Side-chain swaps in a nanobody against a Chlorobiaceae porin

The starting design is a 121-residue nanobody modelled against a porin family protein from Chlorobiaceae, where it sits across several loops and the neighbouring strands. All structures and binding effects described here come from computation, not experiment.

Target sequence: MIFPLLAAACFSMPVLAHASSNPYVSVSGGPGLMTNSTVNNASGWATYKTGYLINAAVGLKTDYARIEAEVGYHNNNLDTWGPAPAISGSSISMWTFMANGYIDYTIKDLEIAPYLMAGLGLAAVQGNDTSTTKNDSVLAWQLGAGISFKASEKVSIDLGYRYFAAGDAKLDADTFSISSHNIIAGIRYEL

Starting nanobody: QVQLVESGGGLVQAGGSLRLSCAASGFTGNIKFLRWYRQAPGKEREWVAAIEYDGGTTYYADSVKGRFTISRDNAKNTVYLQMNSLKPEDTAVYYCNVKAETPSGFSLDYWGQGTQVTVSA

Modelled complex:
Amino acid sequence: MIFPLLAAACFSMPVLAHASSNPYVSVSGGPGLMTNSTVNNASGWATYKTGYLINAAVGLKTDYARIEAEVGYHNNNLDTWGPAPAISGSSISMWTFMANGYIDYTIKDLEIAPYLMAGLGLAAVQGNDTSTTKNDSVLAWQLGAGISFKASEKVSIDLGYRYFAAGDAKLDADTFSISSHNIIAGIRYEL
Amino acid sequence: QVQLVESGGGLVQAGGSLRLSCAASGFTGNIKFLRWYRQAPGKEREWVAAIEYDGGTTYYADSVKGRFTISRDNAKNTVYLQMNSLKPEDTAVYYCNVKAETPSGFSLDYWGQGTQVTVSA
């Protein structure tokens, strides 16, 4: 099992390096629209205000693909809990650790490239109120699409949309469903 | 198209009772809660009571627990608020609310026009 994958990786790595893989770093962020959570099988029990996310990543880019490792922070204040307004100061926050792949479609004679992306990883979910923090780590995934604009030889600007989802987070006695519609703007610098 | 029509408000003496009704029509969504809110002159609108659309579990604000009862008639799409042991501080315009969930996983709130409840000392 491991030997075929290691052999393929060893065989492939020199080809990728020779094929002008360009390392890059990036920072990005934007608004996060967390969907209503199902809490303990009660659909729509927790609702959220518009929040934000901030990401930093490192990756490798070829002519048509990117592979990156990303760390992100997401925060959304609660709006309601069940039928009632949420307690002031309540929030859901997450540290995310994602491996992302991109497919970039270069349009000839334009400085733009539409892209599709997918990612897998972990979300360290935190439920916060005024005096306590509750934690759980869950598997996470995301799918997205957007446009990359080449601003200079080494700098690209990425704009896009992502659908982010995670496994149900267990925060104390409660189980939360987690998903979010994220709008991303970012700067990518090729090293 | 979505309509919420409240009725049953009026003037009552302290210690008295009123029953509010809210007839709901035109909904095409995933209804989560049927709720009552109230707004006294010069104050912000406050939540009073709710009933889950599925299962019928009821919830009350602390200020009305034991005095108010929310209920509904499934066949008529009507929600009721039975208000007993009324106090002058219950004087307000009472609003019917429906909280629905969209297919995209967000919420929509629908409001009625309100019905005046006045409790005299």

Residues are numbered sequentially along each chain, not by an antibody scheme. The nanobody's F33, R35, W47, A50 and Y59 gather around P83 in a target loop. In CDR1, K32 hydrogen-bonds to the target's S43. In CDR3, E101, G105 and S107 hydrogen-bond to the target's N36, K99 bonds to its T80, and F106 lies against its L33, T35 and H181. Each step is compared with the reference, the best design up to that point.

The first step, G105T in CDR3, is predicted to bind far more weakly. The glycine shares a backbone hydrogen bond with the target's N36, whereas the variant cannot be placed reliably. A branched side chain may crowd this close approach or disfavour the backbone shape it needs.

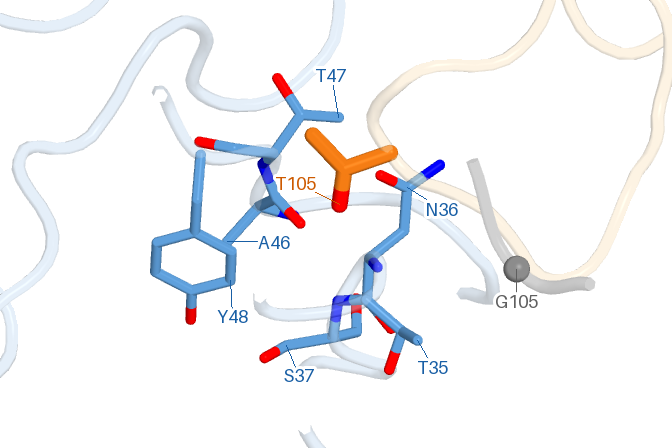
G105T laid onto the earlier design's pose near target T35, N36 and T47, with the old side chain gray, the new one orange and target residues blue. Dashes in these pictures mark polar contacts in a single prediction; a bond that most other predictions lack is treated as absent in the text.

S107Y, also in CDR3, scores far below the reference. The serine hydrogen-bonds to the target's N36, and with tyrosine no dependable pose emerges. The ring is plausibly too large for the space.

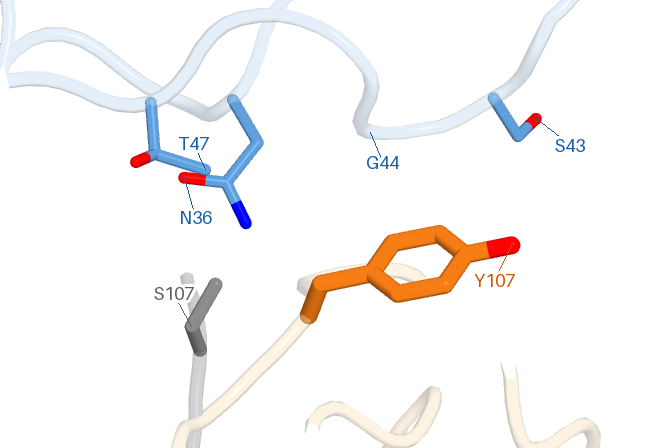
S107Y with target N36, S43, G44 and T47.

K32N in CDR1 gives a better predicted binder and becomes the reference. Lysine bonds to both the side chain and backbone of the target's S43, while asparagine keeps the backbone bond. Elsewhere the nanobody's F106 leaves the target's T35, but its R35 and W47 gain bonds to the backbone of target G82 and P83, respectively, and its Y37 meets target P85. The shorter side chain may let the nanobody settle more closely on that loop.

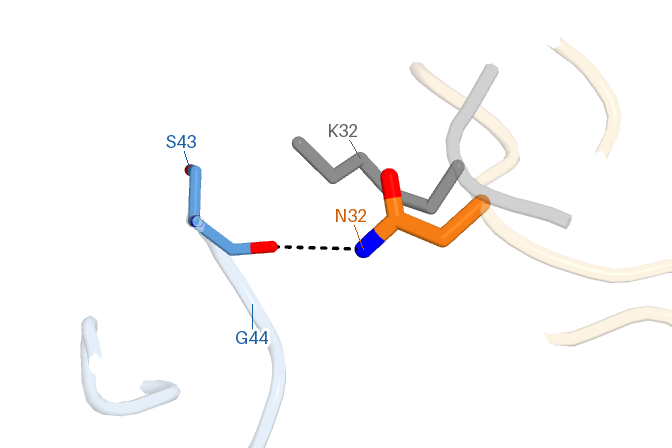
K32N with target S43 and G44.

With Y59M in CDR2, predicted binding is much weaker. The tyrosine rests against the target's P83, and the methionine variant has no trustworthy placement. Aromatic rings stack well on proline, which a flexible chain may fail to imitate.

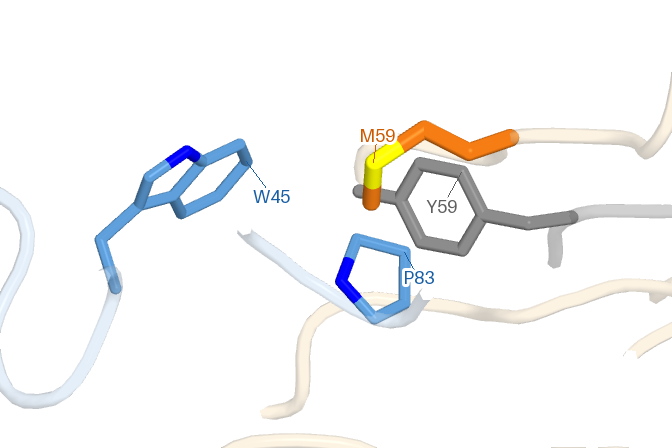
Y59M with target W45 and P83.

S107R is a poorer predicted binder. Arginine gives up the bond to the target's N36 and reaches instead to its T50 and the backbone of its M34 and Y48. The nanobody's E101 and R35 add contacts, but G105 loses its backbone bond to target N36 and Y37 leaves target P85. The new bonds apparently do not repay the disturbance.

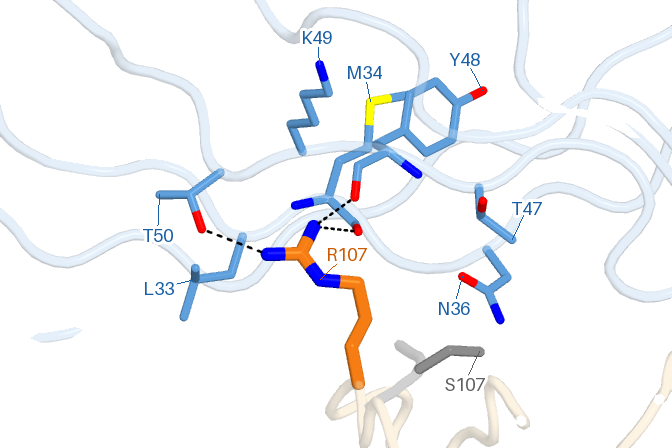
S107R with target M34, N36, Y48 and T50.

S104G in CDR3 is predicted to boost binding, and joins K32N in the reference. Either residue bonds to the target's H181 through its backbone, so the serine side chain seems dispensable. The nanobody's R35 now touches target T80, and its K99 touches target T47, perhaps because glycine lets the loop relax against the surface.

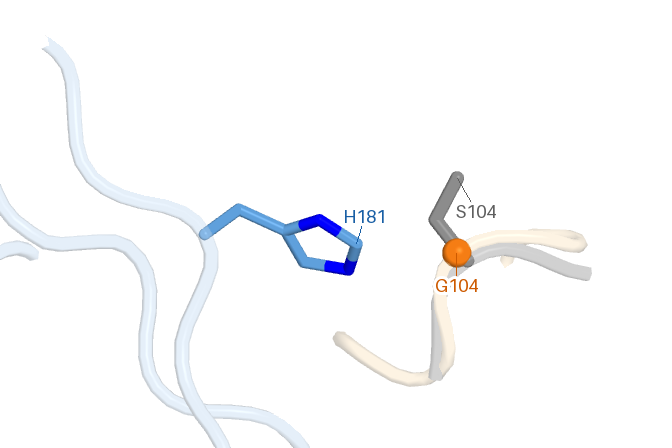
S104G with target H181.

S107K is predicted to diminish binding sharply. Lysine trades the bond to the target's N36 for contact with its T35 and bonds to the backbone of its M34 and Y48. As with arginine, the nanobody's E101 gains contacts with target N36 while G105 loses its backbone bond there, again suggesting that a long side chain displaces the loop.

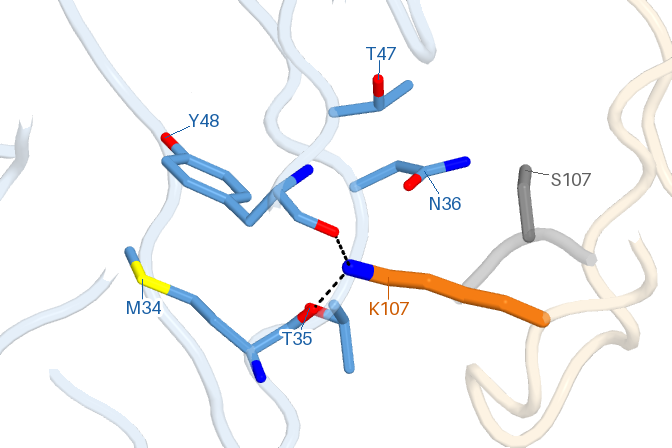
S107K with target M34, T35, N36 and Y48.

K99A in CDR3 scores below the reference. By now the lysine lies along the target's T47 and T80 and forms a salt bridge with its D79, whereas alanine makes no lasting contact. The nanobody's G104 also loses its bond to target H181, and its R35 loses some packing. Both the reach and the charge of lysine probably matter.

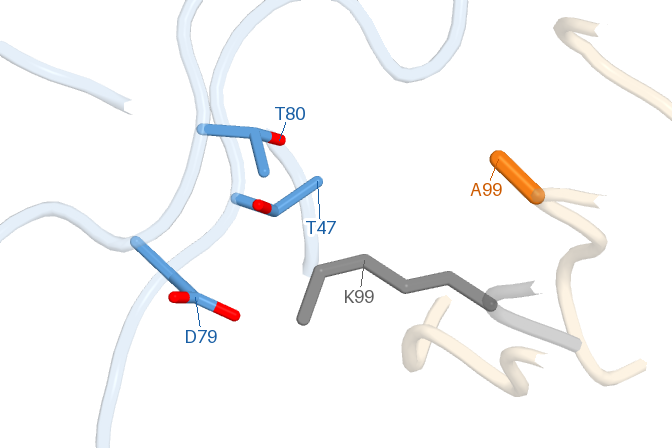
K99A with target T47, D79 and T80.

A50R in CDR2 makes a far poorer predicted binder. The alanine sits directly against the target's P83, and the arginine variant finds no convincing pose. There is probably no room for a long, charged group beside the proline.

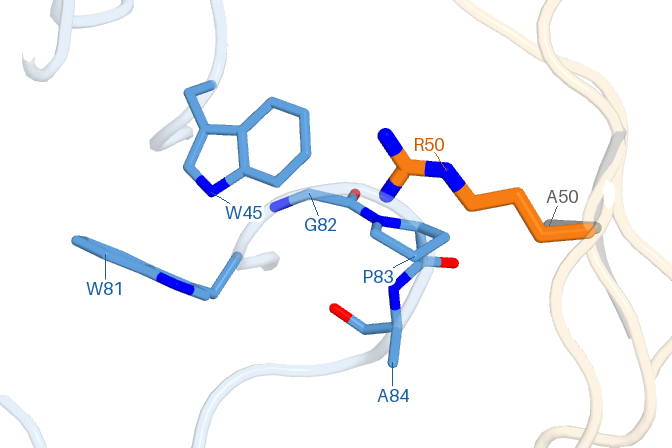
A50R laid onto the earlier design's pose, with target W45, G82, P83 and A84.

F106S in CDR3 leaves predicted binding about level, so the reference stands. Phenylalanine touches the target's L33 and H181. Serine keeps the L33 contact and bonds to the backbone of target M34, while the nanobody's E101 loses its bond to target N36. The ring appears unnecessary here.

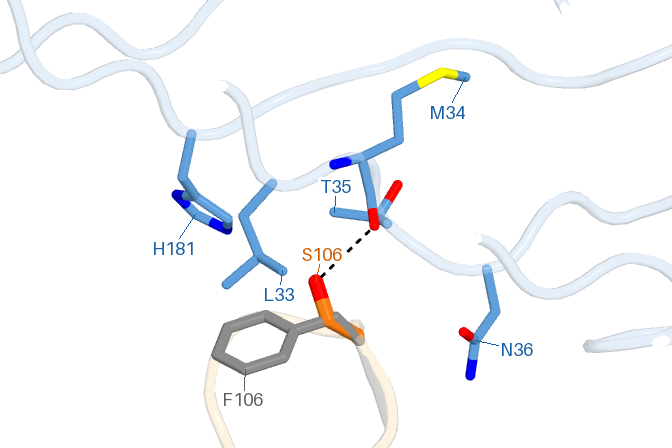
F106S with target L33, M34 and H181.

Y59F also scores about the same as the reference and is not kept. Both rings lie against the target's P83, which suggests that the tyrosine hydroxyl adds little.

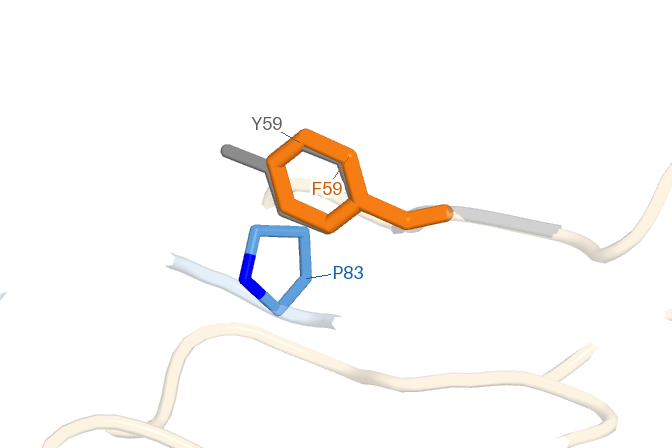
Y59F with target P83.

K99L is predicted to bind much more weakly. Leucine holds none of the lysine's contacts with target T47, D79 and T80, and the nanobody's R35 and Y37 lose contacts along the target's T80 to P85 stretch. A hydrophobic side chain seems a poor substitute beside an acidic residue.

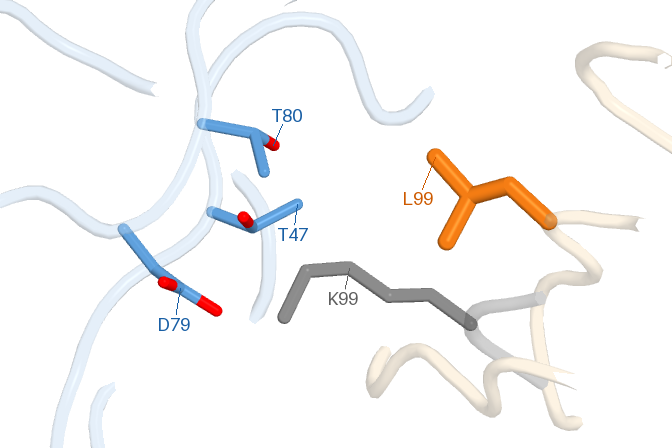
K99L with target T47, D79 and T80.

S107Y, now made on the reference carrying K32N and S104G, again scores far lower. This time the ring is placed against the target's N36 and T47, but the serine's hydrogen bond is gone. The nanobody's E101 loses its bond to target N36 and its K99 leaves target T47, consistent with the ring crowding its neighbours.

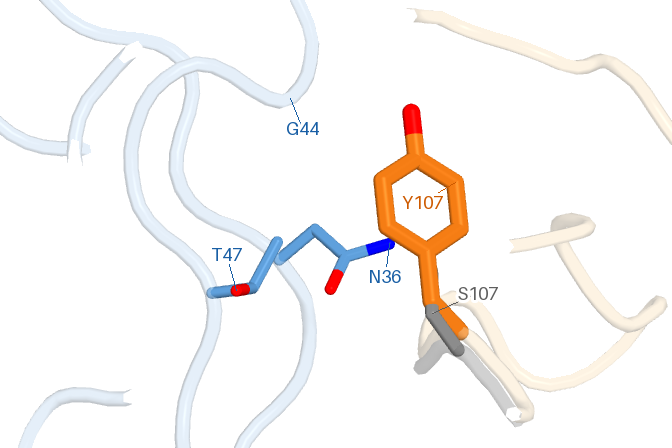
S107Y with target N36, G44 and T47.

F106T is predicted to bind more tightly and becomes the reference. Threonine keeps the contact with the target's L33 and exchanges its H181 for its T35. As with serine, the nanobody's E101 loses its bond to target N36. Threonine's extra methyl group may fit this strand edge better than either serine or a bulky ring.

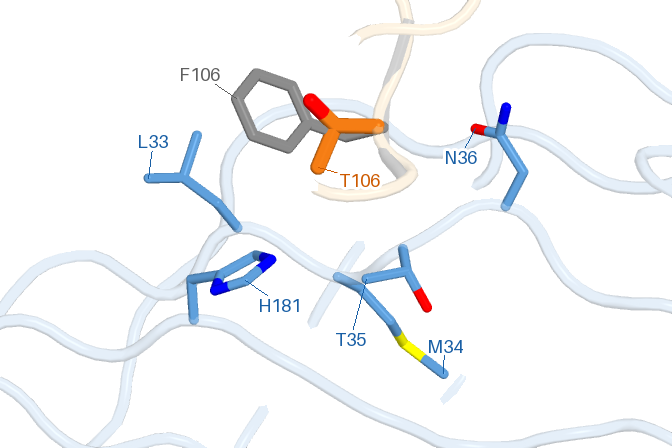
F106T with target L33, T35 and H181.

Y59M, repeated on this new reference, yields weaker predicted binding. Methionine does reach the target's P83, as tyrosine did, but the nanobody's W47 loses its hold on that proline and its F33 leaves target W45. The ring at position 59 may help organise the surrounding aromatic cluster.

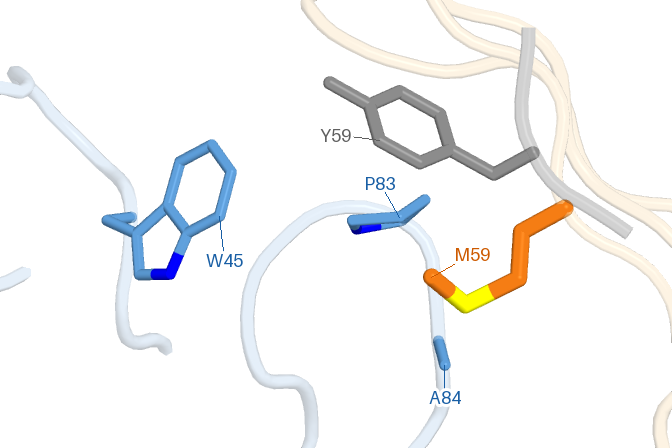
Y59M with target W45, P83 and A84.

The best design overall carries K32N, S104G and F106T. It is a far better predicted binder than the start, and its interface is modelled with confidence.

Final nanobody: QVQLVESGGGLVQAGGSLRLSCAASGFTGNINFLRWYRQAPGKEREWVAAIEYDGGTTYYADSVKGRFTISRDNAKNTVYLQMNSLKPEDTAVYYCNVKAETPGGTSLDYWGQGTQVTVSA

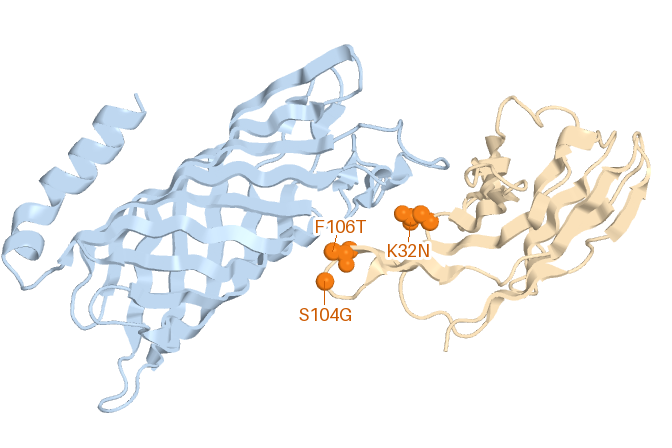
The whole final complex, with the target pale blue, the nanobody pale orange and the side chains that differ from the start as orange spheres.

Against this target, the predictions favor a close enclosure of the loop from G82 to P85. On the nanobody, that means an aromatic ring at 59, either tyrosine or phenylalanine, and a small residue at 50. Its F33, R35, Y37 and W47 complete the enclosure, though none was varied. Lysine at 99 suits the target's T47, D79 and T80, and asparagine at 32 suits the backbone of its S43 and G44. The nanobody's D109 lies near the like-charged target D79, with untested consequences.

Along the target's L33 to N36 and at its H181, the predictions favor compact nanobody residues: glycine at 104 and 105, threonine at 106 and serine at 107. They disfavor threonine at 105, long or bulky side chains at 50 and 107, methionine at 59, and giving up the lysine at 99. New hydrogen bonds from a longer side chain are not expected to help if they cost the existing ones to the target's N36.